# A minibinder for bacterial tyrosine–tRNA ligase

The surface covered on bacterial tyrosine–tRNA ligase was mostly helical, with a few strands at one edge, and mixed aromatic and aliphatic side chains with several lysines. The binder was a 63-residue protein with three helices.

Target sequence: MSLLSRGVEKLYPNETAFNERLVNGPLEIYHGIDPTGRTLHIGHLSILLKLRDLQVAGHKITILIGDFTAMIGDPTDKNATRQNLTKEEVLANCEGYKEQIGRILDLTKTKFVYNSSWLAEMTLTAFINLATEVTTGQLLERDMFVKRLATGQPIYLHEFIYPILQGYDSVVLNTDMEVGGNDQTFNMLIGRTLEKNRGKEKLVLTLKLLTDPSGKKMSKSEGNIVALNDAPDQIYGQVMSWSDEMMPLAFELCTRVAEGEIATILTDHPRDAKMRLAREIVTLIWDESAAKKAEEQFVNLFQTKGVAKELTEIEVKTGDLLMEVLVNNKIVSSKAEYRRLLESKAIKLWLADEVISDPDFKLESDLVVKVGKHRFLKIRVI

Starting binder: MTVDEMIELIRELGPTPAVLRGYLRLDEYDDDDDDDEDARRIFISAILEMLGEDPEEYFRRRR

Modelled complex:
């Protein structure tokens, strides 16, 4: 697996510049996360896996918490996820973030910083000076703005502010490379412009985003977003609900499965391939034991379908004894078994959830009886 | 078995909504079988009702 190929959309300016920088030793690398929600999700997993690869290769990883920029809001993200955050809320989110990030990264080798440390003190004069370093031509090259200009839709000045602030984070951190999803390419390239004016060649590594090729976004409202702190069975079920078309990209971005093996897995029945994908994702977020348990719990639901197929229905006369009906229809093997089950409180009216304790219980109305763990009888009184 | 009876049986296993949605996806594959279309419809209807979705709309899409 190549550090610069799997899951990578593009490296800026190019691989030659990256290799030239490596001559001087390990890179200092950062990734920014605005704490706009309480949880990290599957989109962050793909980025964290790449950061772990870089960490294992000996590079220094910094996670930047955009506590200031979260209050501004990246116009790329739409306001549906934005909330005005207090410092107390950011602190609480950050505690949960370290735990979630630590499932993937080695936290003893990971630095955390907050951009309020420099952005909250920025003067208007300082911002204006910073803004002179970026041309409107560069800003207007963004795909969303190109589309709006072509259709006569407005572009507001404040939509340029966030990218400039994100670019300035690069200047303050003075790191060698920024890593982020390809949806952040424009913002990260603003940072390249600002650092170039200061004589530094910033590297940018953009990563592919996990998407559903059918066009649906991953979101809580769609019920298909995996949170990194979800329980194993929840994660497993969510992955099993994904479209088959998501599987090639999900294997590439969210698992450690070798590329040759991915191709083989994808030739299997889609159910089996998706079960493998779910196991791999749960293993990365939690561990292999949790993945096996989650899979076992998932497959147990098939047993209830079998009960519907095998439910015996019997017509009886009003006043017939339950014991004789169960024995005569071989639901229990003997009157002795019936009495033992009664004594252990193992014979119940199913929907009423009432234990039958009368050995001479008479059948007066339609009901379903549960006998022991797995035996059901539907009784129809004629 | 009624759909309500199946719902109670499924609830004993305690599946999350995500697990239930995973099973709906599996229903899309399983087709040749079989064996008991009435059992399948009861099972899938129970899952759909637990998720707040319309069973008749689901089965119409699959015709």

All structures and binding effects described here were computed, and none was measured. Each variant was built on the running best and compared with it. Residues numbered up to 63 belong to the binder, and higher numbers to the target.

## M6E

The consequence of M6E was weaker predicted binding. In the binder's first helix, Met6 had rested on the target's Thr304 and Ala308. Glu6 hydrogen-bonded to Thr304 but left Ala308, and the pose shifted. A charged group may have suited this site poorly. The starting design remained the running best.

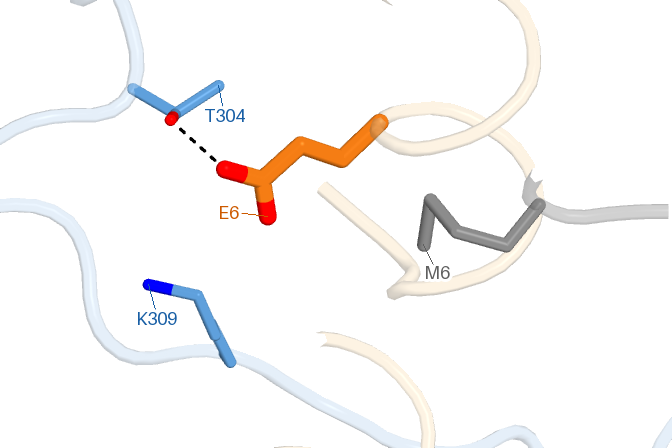
M6E near target Thr304 and Lys309, with the old binder laid onto the new pose (old side chain gray, new orange, target residues blue). The close-ups each come from a single predicted structure, whose polar contacts are dashed; the text counts only contacts that most of the models share.

## L9I and L26F

Together, L9I and L26F spared predicted affinity. In the first helix, Ile9 only grazed Thr304, Val307 and Trp350, where Leu9 had packed, and lost Phe376. In the second, Phe26 kept leucine's contacts with Arg271 and Phe298 and added Met240 and Met275. Gains and losses may have cancelled, and neither replacement was kept.

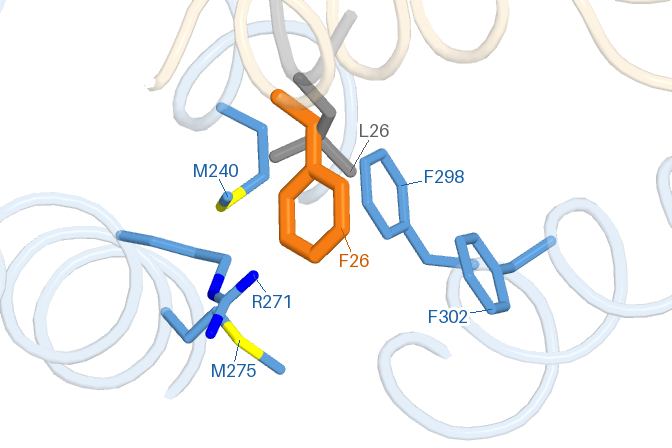
L26F with target Met240, Arg271, Met275, Phe298 and Phe302.

## Y23L

Y23L rendered the modelled binder far stickier toward the target. Tyr23, in the second helix, had lain against Phe298, Leu301 and Phe302 while hydrogen-bonding to the backbone of both phenylalanines. Leu23 kept the packing without those bonds, and the binder's Phe43 now reached Phe302. A smaller, nonpolar side chain probably fitted this hydrophobic patch more comfortably. This variant became the running best.

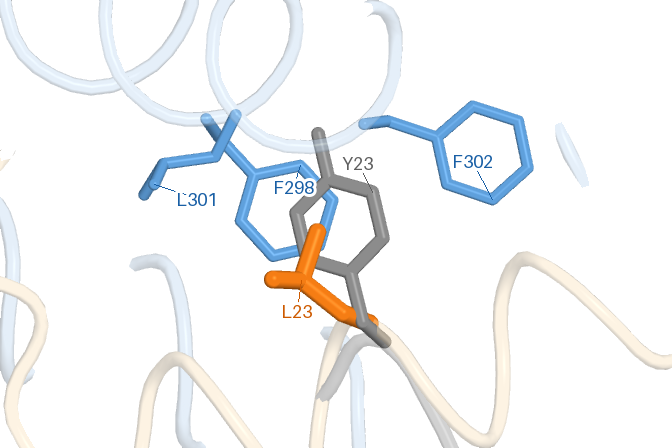
Y23L with target Phe298, Leu301 and Phe302, the old binder laid onto the new pose.

## D38F

D38F was predicted to leave the binder far less able to bind. Asp38, in the third helix, had touched the target's Leu311. The variant could not be placed reliably on the target, so its contacts offered no explanation. It was discarded.

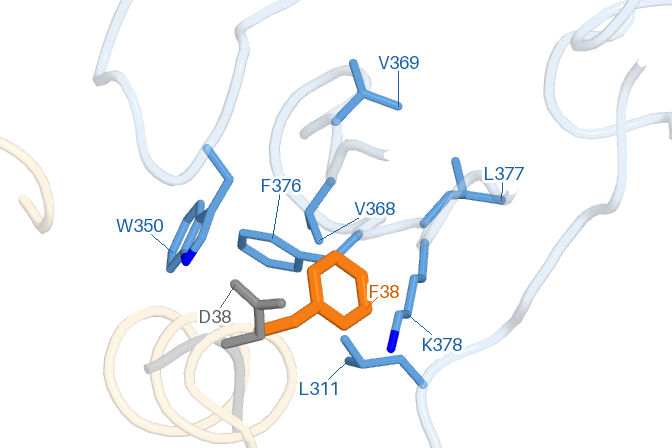
D38F near target Leu311, Trp350 and Phe376, the variant laid onto the earlier design's pose.

## L23W and D31N

For L23W with D31N, the computed verdict was a loss. Trp23 covered the same residues as leucine and restored a hydrogen bond to the Phe298 backbone. In a binder loop, Asn31 lost aspartate's faint contact with His269. Tryptophan, like tyrosine, may have been too bulky, although the replacements were not separated. Both were dropped.

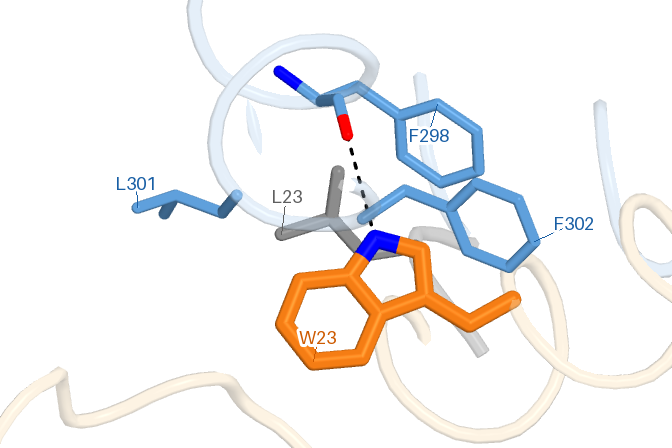
L23W with target Phe298, Leu301 and Phe302.

## L26F and D27M

Predicted binding after L26F and D27M was better than that of the running best. Phe26 added Met240 and Met275 to leucine's contacts with Arg271, Phe298 and Phe302. Beside it, Met27 settled against Phe302 and Lys305, which Asp27 had only brushed. Broader nonpolar burial plausibly helped, but neither replacement was tested alone. The pair joined Y23L in the new running best.

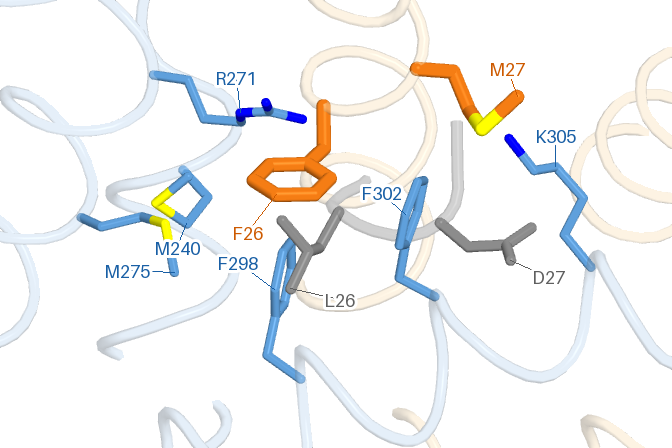
L26F and D27M with target Met240, Arg271, Met275, Phe298, Phe302 and Lys305.

## P15L and F43W

With P15L and F43W, predicted binding worsened sharply. Leu15 touched Leu301, as the loop proline had. In the third helix, Trp43 kept Phe302 and Lys305 and added Thr304, while the binder's Leu9 lost Thr304 and Leu13 lost Leu301. Either a looser loop or a larger ring might have unseated the first helix. Neither replacement was kept.

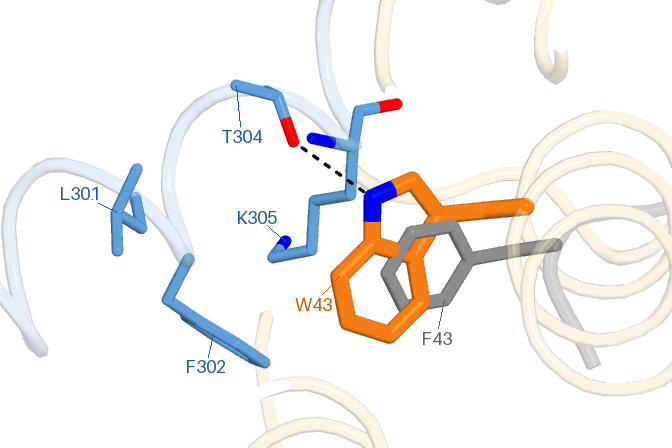
F43W with target Leu301, Phe302, Thr304 and Lys305.

## E5S and F43E

The E5S and F43E pair severely compromised predicted affinity. Ser5, in the first helix, retained glutamate's contact with Trp350 and added a backbone hydrogen bond to it. Glu43 formed a salt bridge with Lys305 but abandoned Phe302. The ion pair may have been a poor exchange for aromatic packing, though E5S could also have contributed. The pair was discarded.

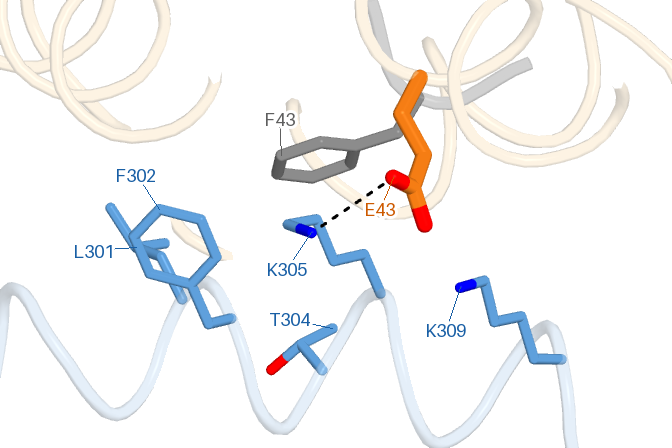
F43E near target Phe302, Lys305 and Lys309.

## D30E

D30E made the modelled binder no more or less sticky. The loop residue stayed against Phe302 but switched its salt bridge from Lys305 to Arg271, apparently an even trade between positive partners. Asp30 was retained.

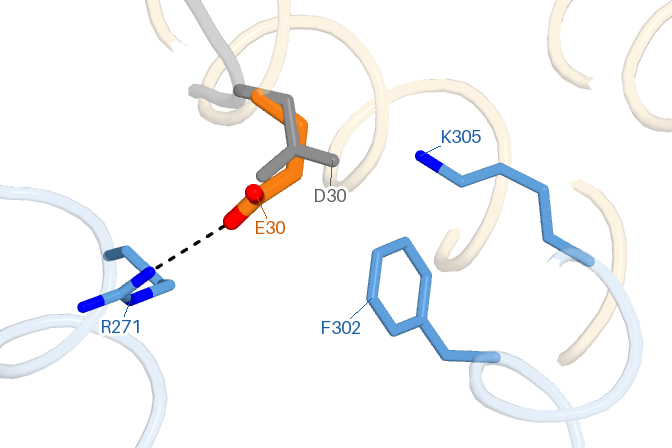
D30E with target Arg271, Phe302 and Lys305.

## L9I

L9I alone was expected to leave the binder about as able to bind. Ile9 held Thr304 and Trp350 but lost Val307 and Phe376, suggesting that this site tolerated looser hydrophobic packing. Leu9 stayed.

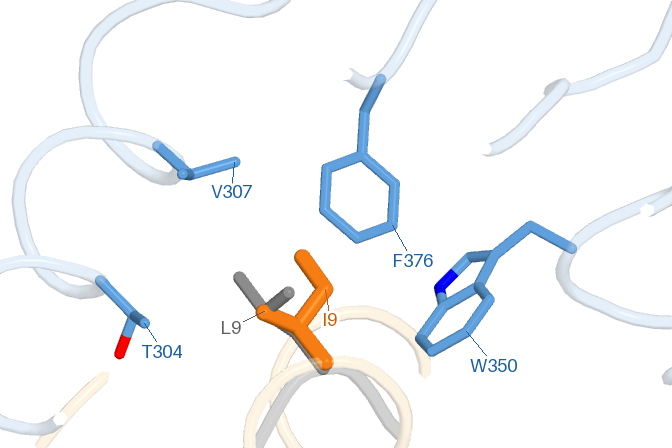
L9I with target Thr304, Val307, Trp350 and Phe376.

## L13H

The computed verdict on L13H was neutral. Near the end of the first helix, His13 kept leucine's contact with Leu301 and added Asn300 and Thr304. Those polar neighbors may explain why histidine was tolerated. It was not adopted.

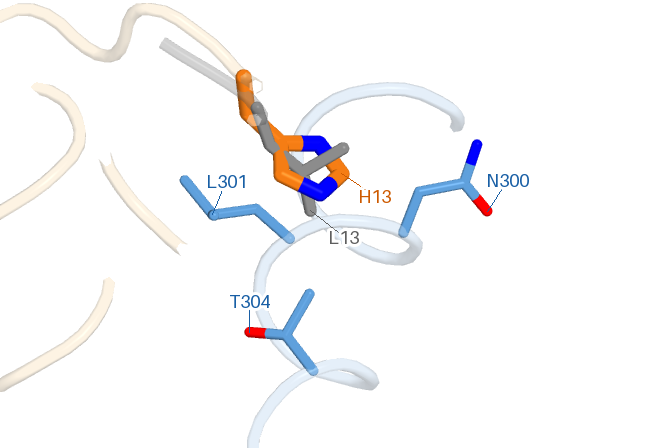
L13H with target Asn300, Leu301 and Thr304.

## T16S

Predicted binding after T16S was on par with that of the running best. Thr16, in the loop after the first helix, had hydrogen-bonded to Gln234, whereas Ser16 merely touched it. The bond appeared dispensable, but Thr16 remained.

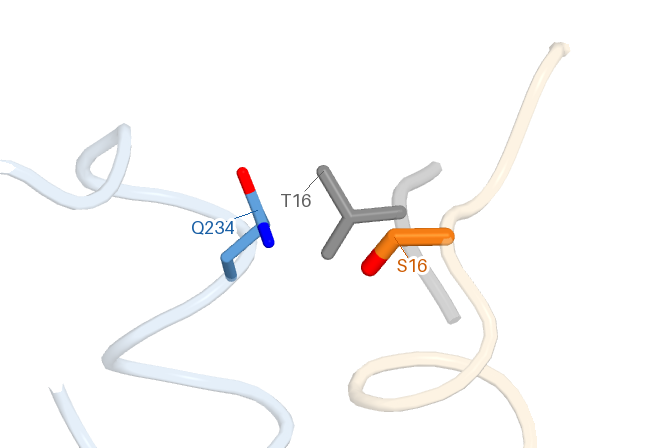
T16S with target Gln234.

## E37A

With E37A, predicted binding held. Neither glutamate nor alanine at this third-helix position made a lasting contact with the target, which probably explains the indifference. The running best was unchanged.

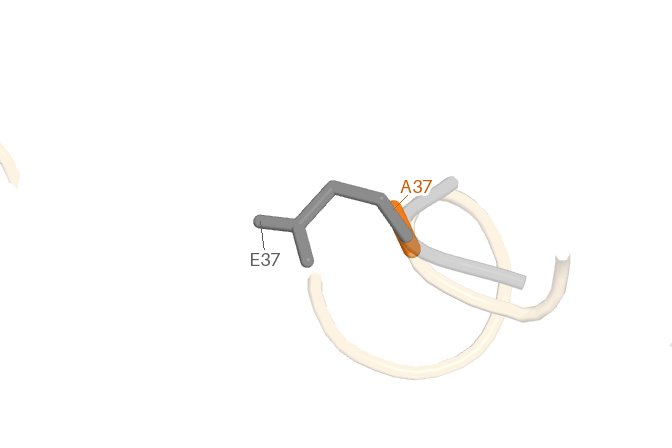
E37A, with no target residue close enough to be drawn.

## L9I and L13H

Combining L9I and L13H spared predicted affinity. This time Ile9 kept all of leucine's partners, including Val307 and Phe376, and His13 touched only Leu301, as Leu13 had. Both sites again seemed permissive, and the pair was not carried forward.

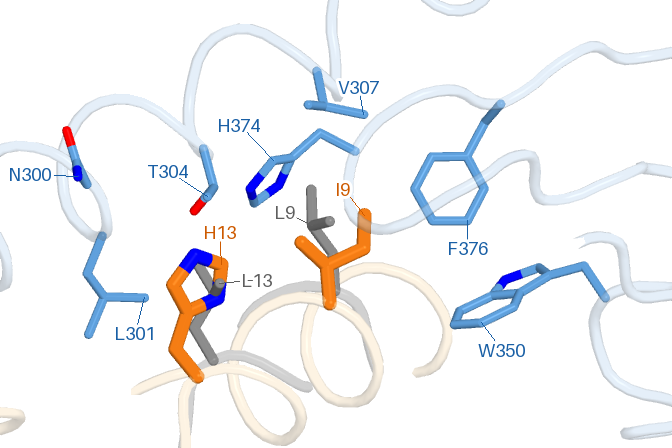
L9I and L13H with target Leu301, Thr304, Val307, Trp350 and Phe376.

## L9I and T16S

L9I with T16S left the modelled binder about as sticky as before. Ile9 retained only Thr304, and Ser16 again touched Gln234 without a hydrogen bond. Isoleucine's contacts thus varied between models with little apparent consequence. Neither replacement was kept.

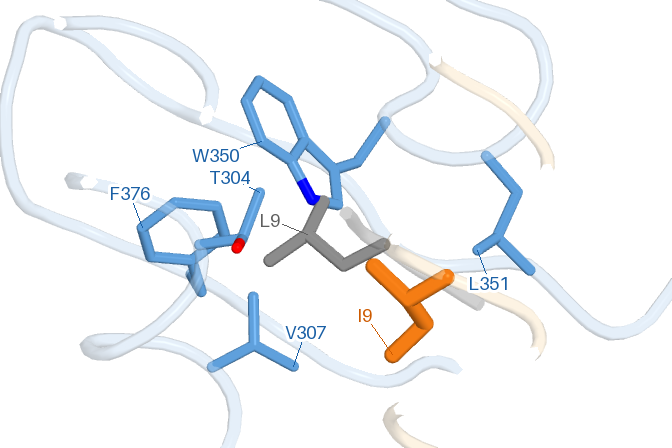
L9I with target Thr304, Val307, Trp350 and Phe376.

## E12Q

E12Q was predicted to leave the binder about as able to bind. Glu12, in the first helix, had formed salt bridges with Lys348 and Lys370, while uncharged Gln12 lay against Leu351 instead. The bridge to Lys348 had also vanished in several neutral variants, so these ion pairs probably contributed little. Glu12 was retained.

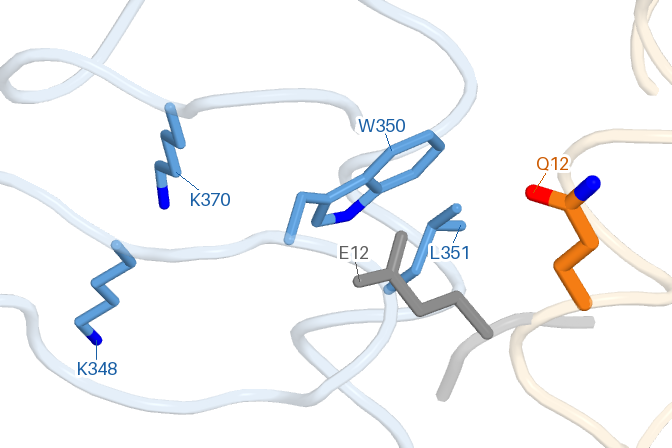
E12Q with target Lys348, Trp350, Leu351 and Lys370.

## The final design

The best design overall carried Y23L, L26F and D27M. Its predicted binding was far better than that of the starting binder, and its interface was modelled with confidence.

Final binder: MTVDEMIELIRELGPTPAVLRGLLRFMEYDDDDDDDEDARRIFISAILEMLGEDPEEYFRRRR

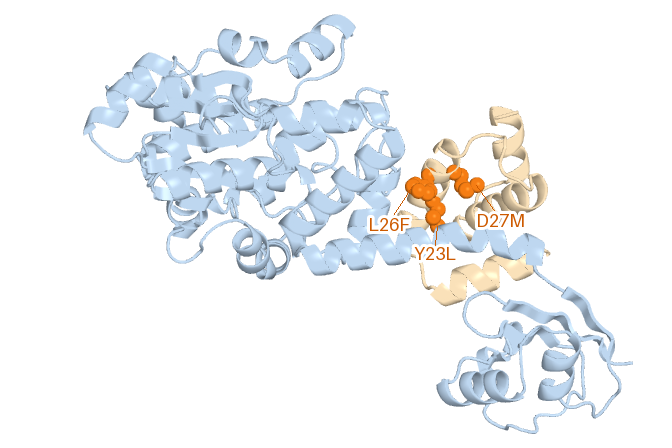
The whole final complex, with the target pale blue, the binder pale orange and the side chains that differ from the start as orange spheres.

## What this target wants from a binder

The predictions favored nonpolar coverage of the target's Phe298, Leu301 and Phe302, extending toward Met240 and Met275. At binder position 23, leucine was preferred even though tyrosine offered hydrogen bonds. Phenylalanine at 26 and methionine at 27 were favored as a pair. Phe43 also lay against Phe302 and seemed worth preserving, although its replacements were tested only alongside others.

Elsewhere, position 9 accepted leucine or isoleucine near Thr304 and Trp350, and positions 12, 13, 16, 30 and 37 tolerated the replacements tried without benefit. Binder Tyr29 hydrogen-bonded to the target's Asp244 and Lys274, but its importance went untested.

The predictions argued against glutamate at 6 and phenylalanine at 38 and, less certainly, against tryptophan at 23 and tryptophan or glutamate at 43. Overall, they favored well-fitted hydrophobic side chains on the target's aromatic patch over added hydrogen bonds or salt bridges.